# Designing a minibinder against the thioesterase FadM

The target is the bacterial long-chain acyl-CoA thioesterase FadM.

Target sequence: MKHVIQLTVRPYECDSYGHVNHAVYVNYLEHARMQFLHAVGFDYKGLIAAGFFTVIARLELAYRQPAYADDELTIETEAGEPRRVGGAFQQVIRRGEDVIAEATVHWCVVNAKGRPTRPPAGFDLRGLLK

Starting binder sequence: SRAFRDLLNDILKEADQDLHVKLVQRGDRVRVRVRMENGSYVEFEIPASERRDFERGVEDIRRANPGRTLRIEYRKQ

The predicted pose of the binder on its target:
Amino acid sequence: MKHVIQLTVRPYECDSYGHVNHAVYVNYLEHARMQFLHAVGFDYKGLIAAGFFTVIARLELAYRQPAYADDELTIETEAGEPRRVGGAFQQVIRRGEDVIAEATVHWCVVNAKGRPTRPPAGFDLRGLLK
Amino acid sequence: SRAFRDLLNDILKEADQDLHVKLVQRGDRVRVRVRMENGSYVEFEIPASERRDFERGVEDIRRANPGRTLRIEYRKQ
């Protein structure tokens, strides 16, 4: 199951070479993940109320082609197999059929002390990955 | 189709929004897109043999949520 958002590259997101700044791709990926969690009804408020939150533990990002101002991009997000204390997202940024960038985003749940922990029952994505 | 029915219900509850479900059949596979009001969508495939059961499940959800628009469109290519 894949979630897809669309955006248009803004000129101020580009560097002096006319390419989307490399750090801006990380912002696109985050926005897409937040939209995915919202779309699937992930109860982030309930997680926080239970004394837990999420952090990004690792980001793997491959730049395949440059993107430019006014490009129409799609960002695809799939939830990977959950782990004991977290999981991964697979994300692809496209311009039409062209792959612009690919990412694996590793996240984990942490407790109030900031230590990785198993999420409470009902707060993993395994039911949505089948 | 129960996992998918649960997904649609979750999307409807979270967003309190209208949905557009589009099915495109190519051979023995059906691509399903569930488009939300913000223009984003969820996409997956089902076997063509499951299409009618899936559409029935969508109709059940529509009846259970009369205050919201849940549109369905089917196309064979």

All structures and changes in binding described here are computed predictions, not measurements.

## D6A/D10V/F44D

What happens when the binder's first helix trades two aspartates for alanine and valine, while Phe44 on its third strand becomes aspartate?

Prediction: The variant comes out ahead of the start and becomes the best design so far. Binder Asp10 only grazes target Val40, whereas Val10 rests against both Met1 and Val40, plausibly a better match for these nonpolar side chains. Binder Ala6 gains light contact with target Met1 and Leu128, and Asp44 keeps the phenylalanine's contact with Met1 while adding a hydrogen bond to its backbone. The binder also shifts, losing its hydrogen bond to target Gln35 among other contacts, so no single mutation can take the credit.

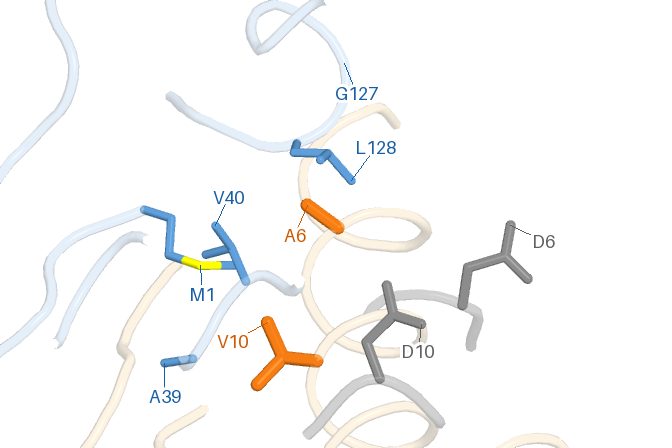
D10V and D6A near target Met1, Val40 and Leu128, with the old binder overlaid on the new pose, old side chains gray, new ones orange and target residues blue. Each close-up shows one of several predicted models, with close polar atoms joined by dashes; a bond that most other predictions lack is treated as absent in the text.

## A6I/N38H/E43L

How does the binder fare with isoleucine at helix position 6, histidine at loop position 38 and leucine at strand position 43?

Prediction: Computed binding goes down sharply. Beforehand, binder Ala6 and Asn38 touch the target lightly, and Glu43 pairs its backbone with that of target Lys2. The variant cannot be placed reliably on the target, so its contacts offer no explanation.

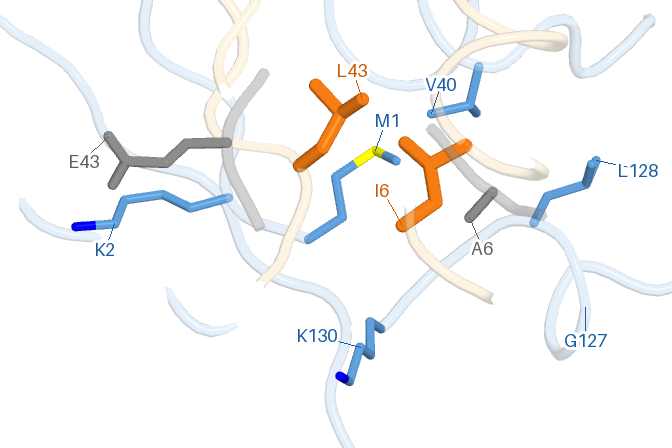
E43L and A6I, overlaid on the earlier pose, near target Met1, Lys2 and Leu128.

## V10F/N38H/Y41M

What if the same loop histidine comes with phenylalanine at helix position 10 and methionine at strand position 41?

Prediction: This combination is far inferior by the score. It replaces binder Val10, which lies against target Met1 and Val40, and binder Tyr41, which lies against target Val4. No dependable arrangement of the complex emerges, and the effects cannot be separated.

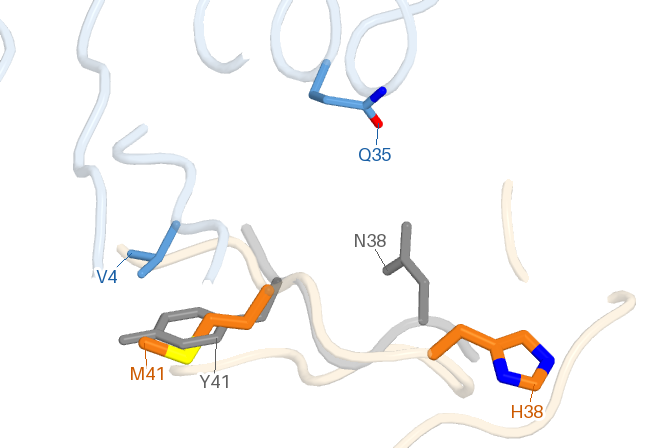
Y41M and N38H with target Val4 and Gln35.

## K13L/E14A

Does it help or hurt to replace two charged residues of the binder's helix with leucine and alanine?

Prediction: The pair is predicted to be beneficial, and both mutations are carried forward. Binder Lys13 sits against target Gly41, while Leu13 brushes Ala39, Val40 and Gly41. Binder Glu14 skims target His38 and Ala39, while Ala14 has no lasting contact. Removing charge beside this mostly nonpolar stretch may help, though such faint contacts do not settle the reason.

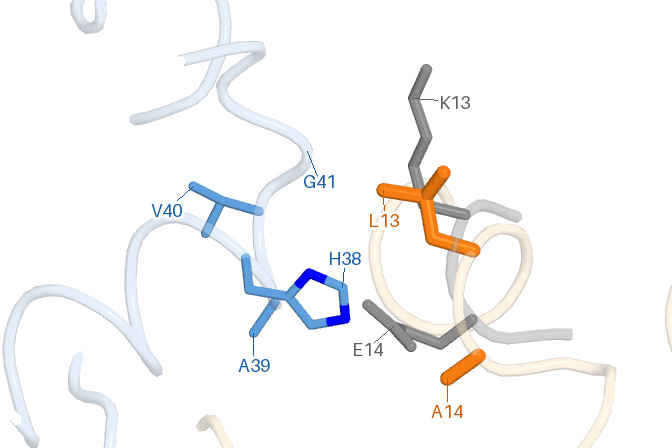
K13L and E14A beside target His38, Ala39, Val40 and Gly41.

## G39I

What does isoleucine do in place of Gly39, at the start of the binder's third strand?

Prediction: It comes out far behind. The glycine's backbone hydrogen bond to target Gln6 gives way to slight contact with target Ile5 and Gln6. Glycine can adopt backbone shapes that are difficult for a branched residue, and the bond may depend on one.

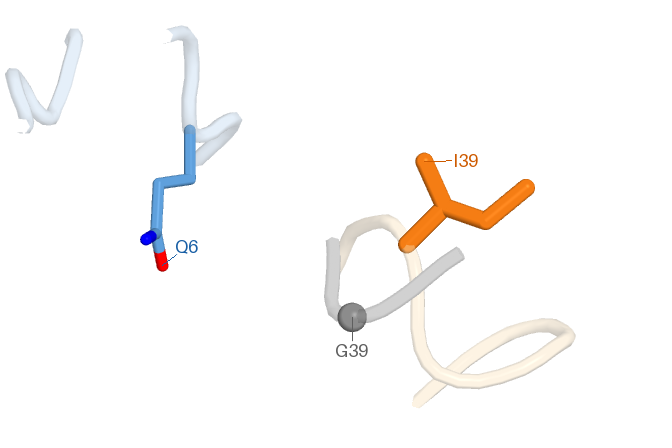
G39I next to target Gln6.

## A6L

How does the binder respond when Ala6 in its helix grows to leucine?

Prediction: Computed binding falls steeply. Alanine lightly touches target Met1 and Leu128, but leucine reaches only Met1. Binder Leu7 also loses its packing with target Met1, as does binder Val10 with target Val40, suggesting that the added bulk disturbs how the helix sits.

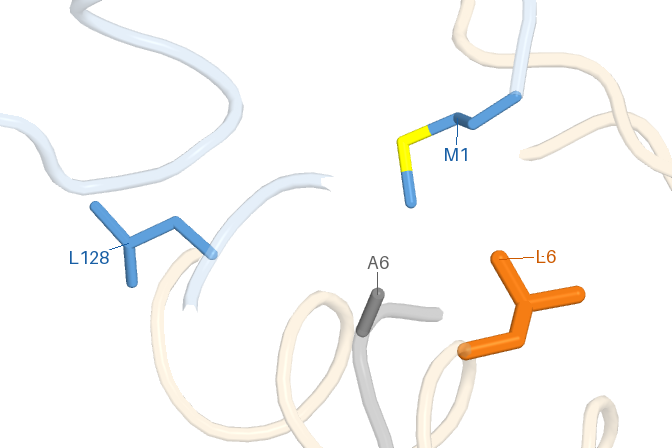
A6L with target Met1 and Leu128.

## V10W

What follows from putting tryptophan at the binder's helix position 10?

Prediction: The mutation is predicted to be strongly deleterious. Trp10 retains valine's partners, target Met1 and Val40, and adds His3, Phe36 and Ala39. Binder Asn38 and Ser40 even gain hydrogen bonds to target Gln35 and His3, respectively. These contacts do not explain the loss, and they show that a more extensive interface need not be favored.

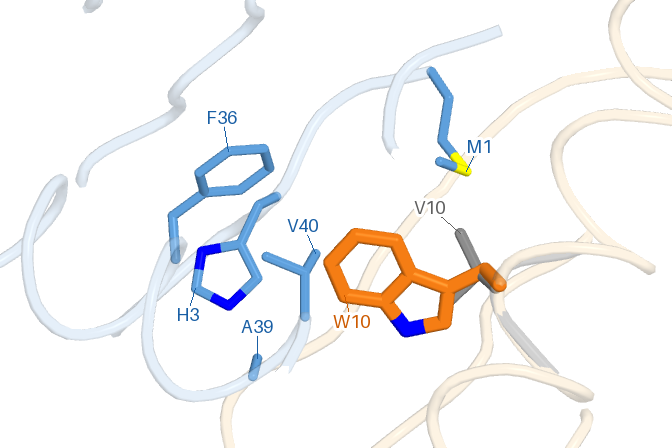
V10W among target Met1, His3, Phe36, Ala39 and Val40, with the old binder overlaid on the new pose.

## L7W

And what about tryptophan in place of Leu7, a turn earlier on that helix?

Prediction: This variant lands far behind the best design so far. Both side chains lean on target Met1, and binder Met36 gains contact with target Ala39. The large ring finds no new partner and may be hard to accommodate, but the contacts show no clear cause.

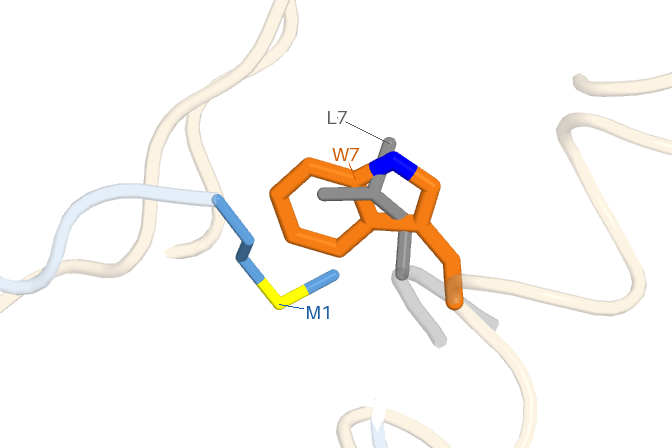
L7W beside target Met1.

## Y41H

How does histidine compare with tyrosine at position 41 of the binder's third strand?

Prediction: Histidine is inferior by the score. Either residue forms a backbone hydrogen bond with target Val4 and packs against it. With the same contacts present, one possible reason is that the smaller, more polar ring covers the nonpolar valine less well.

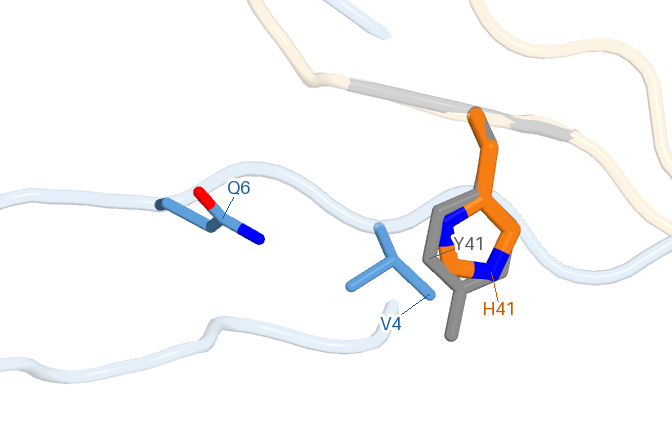
Y41H with target Val4 and Gln6.

## A6T/N9H/D44A

What is the effect of threonine and histidine in the binder's helix, together with alanine at strand position 44?

Prediction: Computed binding goes down. Binder Thr6 meets target Met1 more closely than alanine does, but binder Val10 loses that contact. Hydrogen bonds to the target backbone also disappear, from binder Asn9 to Val40 and from binder Asp44 to Met1. Any of these losses could contribute.

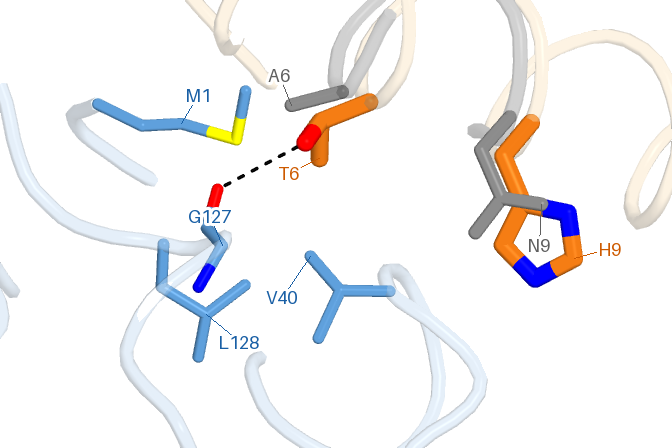
A6T and N9H near target Met1, Val40 and Leu128.

## D44G

What happens if the only change is from binder Asp44 to glycine?

Prediction: The variant comes out behind. Aspartate touches target Met1 and hydrogen bonds to its backbone, whereas glycine has no stable contact. Binder Ala6 gains packing with target Met1, apparently too little to compensate. This single mutation supports a useful role for the aspartate side chain.

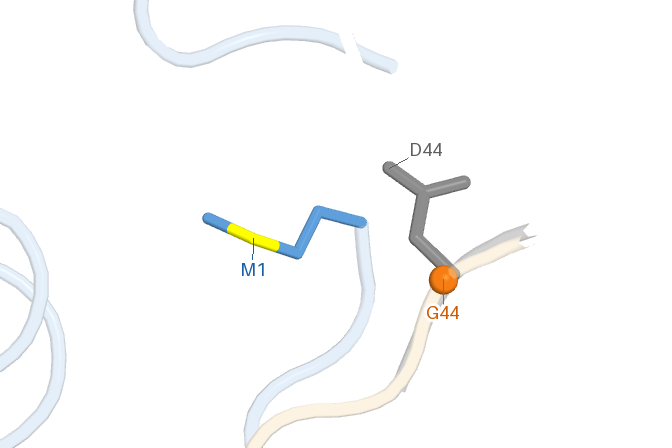
D44G next to target Met1.

## R2Q/G39N/D44L

Where does the binder stand with glutamine at helix position 2, plus asparagine and leucine at strand positions 39 and 44?

Prediction: It is far inferior by the score. Binder Arg2 lies along target Leu129 and Lys130, while Gln2 keeps only Lys130. Binder Asn39 bonds to target Gln6 in place of glycine's backbone bond. Binder Leu44 still touches target Met1 without aspartate's hydrogen bond, and binder Leu7 loses its Met1 contact. The cost cannot be assigned to one mutation.

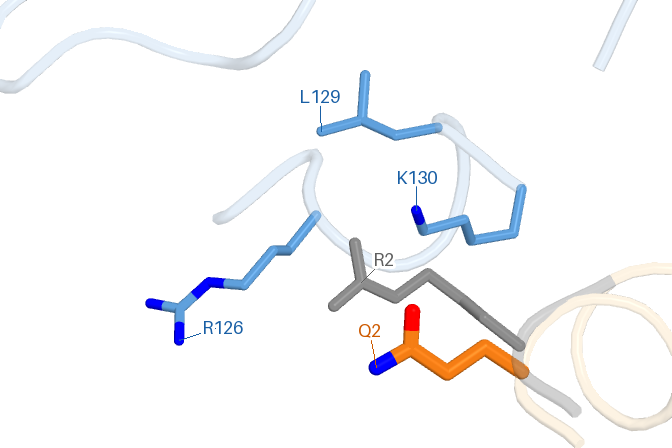
R2Q with target Arg126, Leu129 and Lys130.

## S40W

What comes of exchanging the small Ser40 on the binder's third strand for tryptophan?

Prediction: Computed binding drops a long way. Serine contacts target Ile5 and bonds through its own backbone to target Gln6. Tryptophan spreads over target Ile5, Gln6 and Gln35 and bonds to the Gln6 backbone instead. Its bulk might strain the neighboring strands, although the contacts alone do not account for the drop.

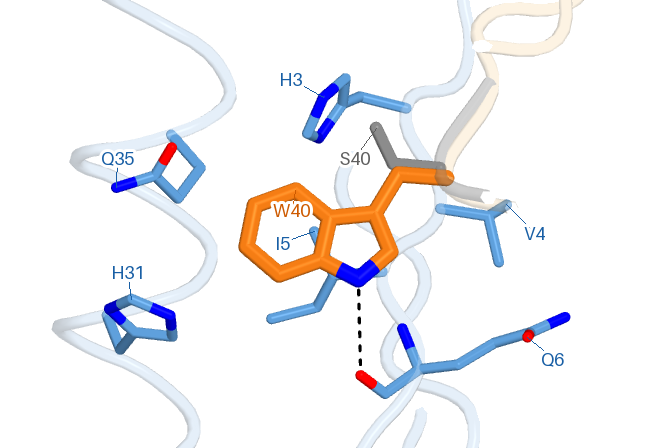
S40W near target Ile5, Gln6 and Gln35.

## A14N

How does asparagine do at position 14 of the binder's helix, currently an alanine?

Prediction: Computed binding goes up, making this the best design so far. Where alanine has no lasting partner, Asn14 hydrogen bonds to the backbone of target Ala39. Binder Asn38 also regains its bond to target Gln35. Backbone carbonyls near the end of a helix are often exposed, which may be why a neutral amide suits this part of the target.

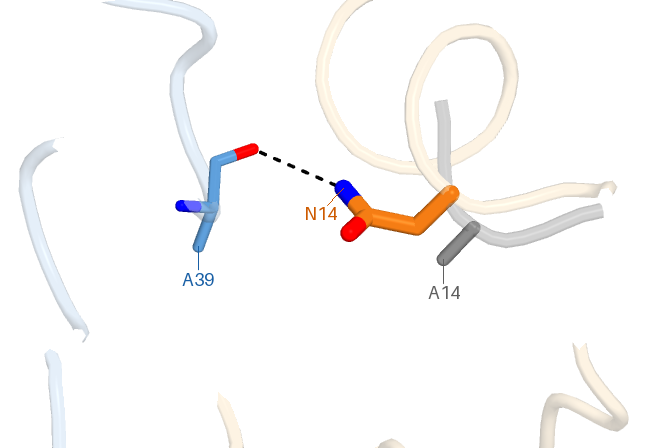
A14N beside target Ala39.

## E43G

Does it matter if Glu43 on the binder's third strand becomes glycine?

Prediction: The mutation is predicted to be deleterious. The backbone hydrogen bond with target Lys2 survives, but the salt bridge to that lysine is gone, and binder Ala6 loses contact with target Leu129. The missing charge pair is a likely cause, and glycine may also loosen the strand.

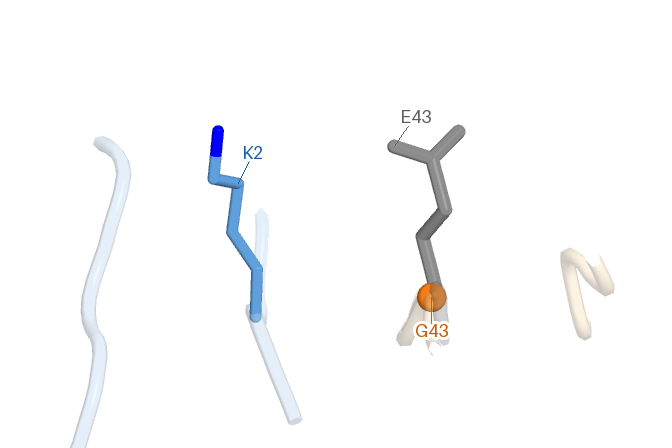
E43G with target Lys2.

## S40Q/V42E/D44W

What if alternating positions along that binder strand become glutamine, glutamate and tryptophan?

Prediction: The variant falls far behind. In the best design so far, binder Ser40, Val42 and Asp44 together cover target Ile5, His3 and Met1. The mutated binder has no trustworthy placement, so buried charge at position 42 and crowding at 44 are only possible explanations.

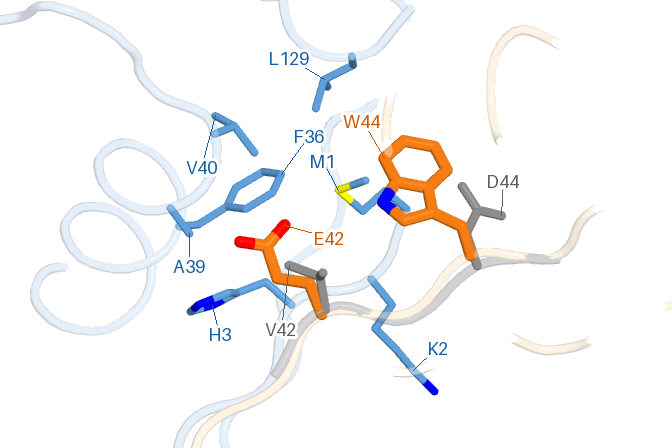
D44W and V42E, overlaid on the earlier pose, near target Met1, Lys2 and His3.

## E43N/D44N

How do two neutral asparagines compare with the binder strand's acidic pair, Glu43 and Asp44?

Prediction: They are predicted to be strongly deleterious. Binder Asn43 keeps the backbone pairing with target Lys2 but loses the salt bridge. Binder Asn44 still touches target Met1, yet its hydrogen bond moves to the backbone of target Lys130, and binder Ala6 parts from target Leu129. Negative charge seems to suit the start of the target chain, where Lys2 and the amino terminus can both be positive.

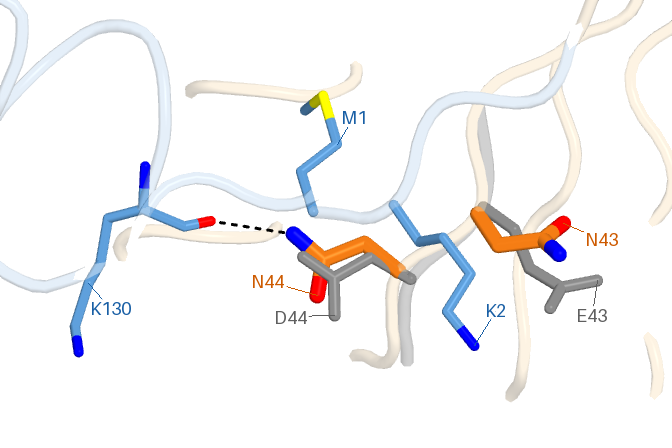
E43N and D44N with target Met1, Lys2 and Lys130.

## N38V/V42N/E43Y

What results from valine at the binder's loop position 38, with asparagine and tyrosine at strand positions 42 and 43?

Prediction: Computed binding goes down greatly. The replaced side chains supply a hydrogen bond to target Gln35, packing against target Met1 and His3, and the salt bridge to target Lys2. Each replacement seems poorly suited to its predecessor's role, but the modelled complex is too uncertain to show which matters most.

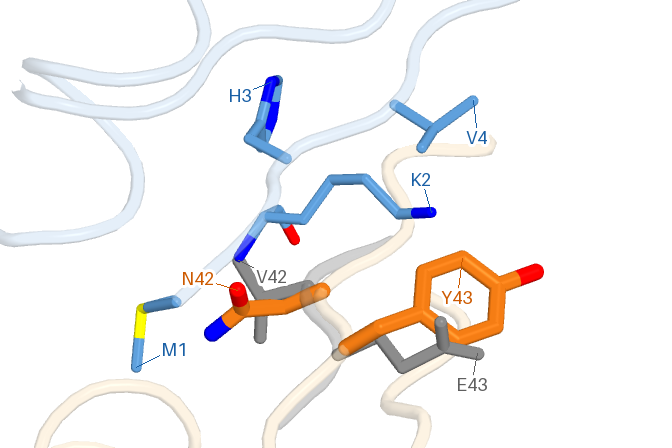
V42N and E43Y, overlaid on the earlier pose, near target Met1, Lys2, His3 and Val4.

## D6A/D10V/K13L/E14N/F44D

The best design overall carries these five mutations and comes out far ahead of the start in the prediction, with a confidently modelled interface.

Final binder sequence: SRAFRALLNVILLNADQDLHVKLVQRGDRVRVRVRMENGSYVEDEIPASERRDFERGVEDIRRANPGRTLRIEYRKQ

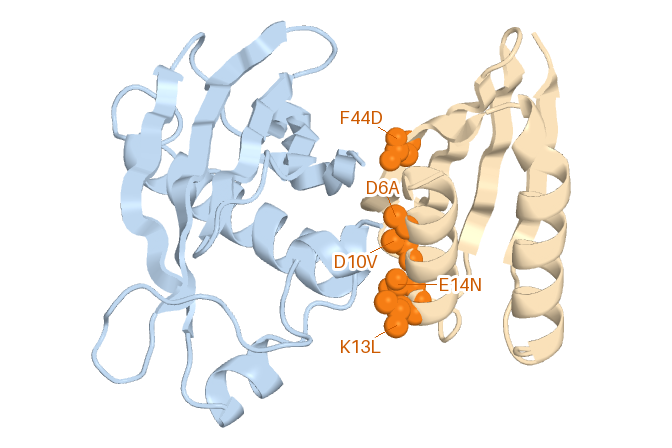
The whole final complex, with the target pale blue, the binder pale orange and side chains that differ from the start as orange spheres.

## What FadM wants from a binder

The predictions favor a binder strand that pairs with the start of the target chain, through backbone hydrogen bonds from Tyr41 to target Val4 and from Glu43 to target Lys2. Along this strand they prefer glycine at 39, a small serine at 40 and tyrosine over histidine at 41. Binder Val42 covers target Met1 and His3, though it is never varied alone. Acidic residues are favored at 43 and 44, supplying a salt bridge to target Lys2 and a hydrogen bond to the target Met1 backbone.

On the binder's helix, the favored arrangement is a small Ala6 with medium-sized, nonpolar Leu7 and Val10, which between them cover target Met1 and Val40. At the edges, binder Asn14 and Asn38 hydrogen bond to target Ala39 and Gln35, while binder Arg2 and Arg5 lie against target Lys130.

The predictions argue against added bulk at binder positions 6, 7, 10, 39 and 40, even when it creates more contact, and against removing the acidic side chains at 43 and 44.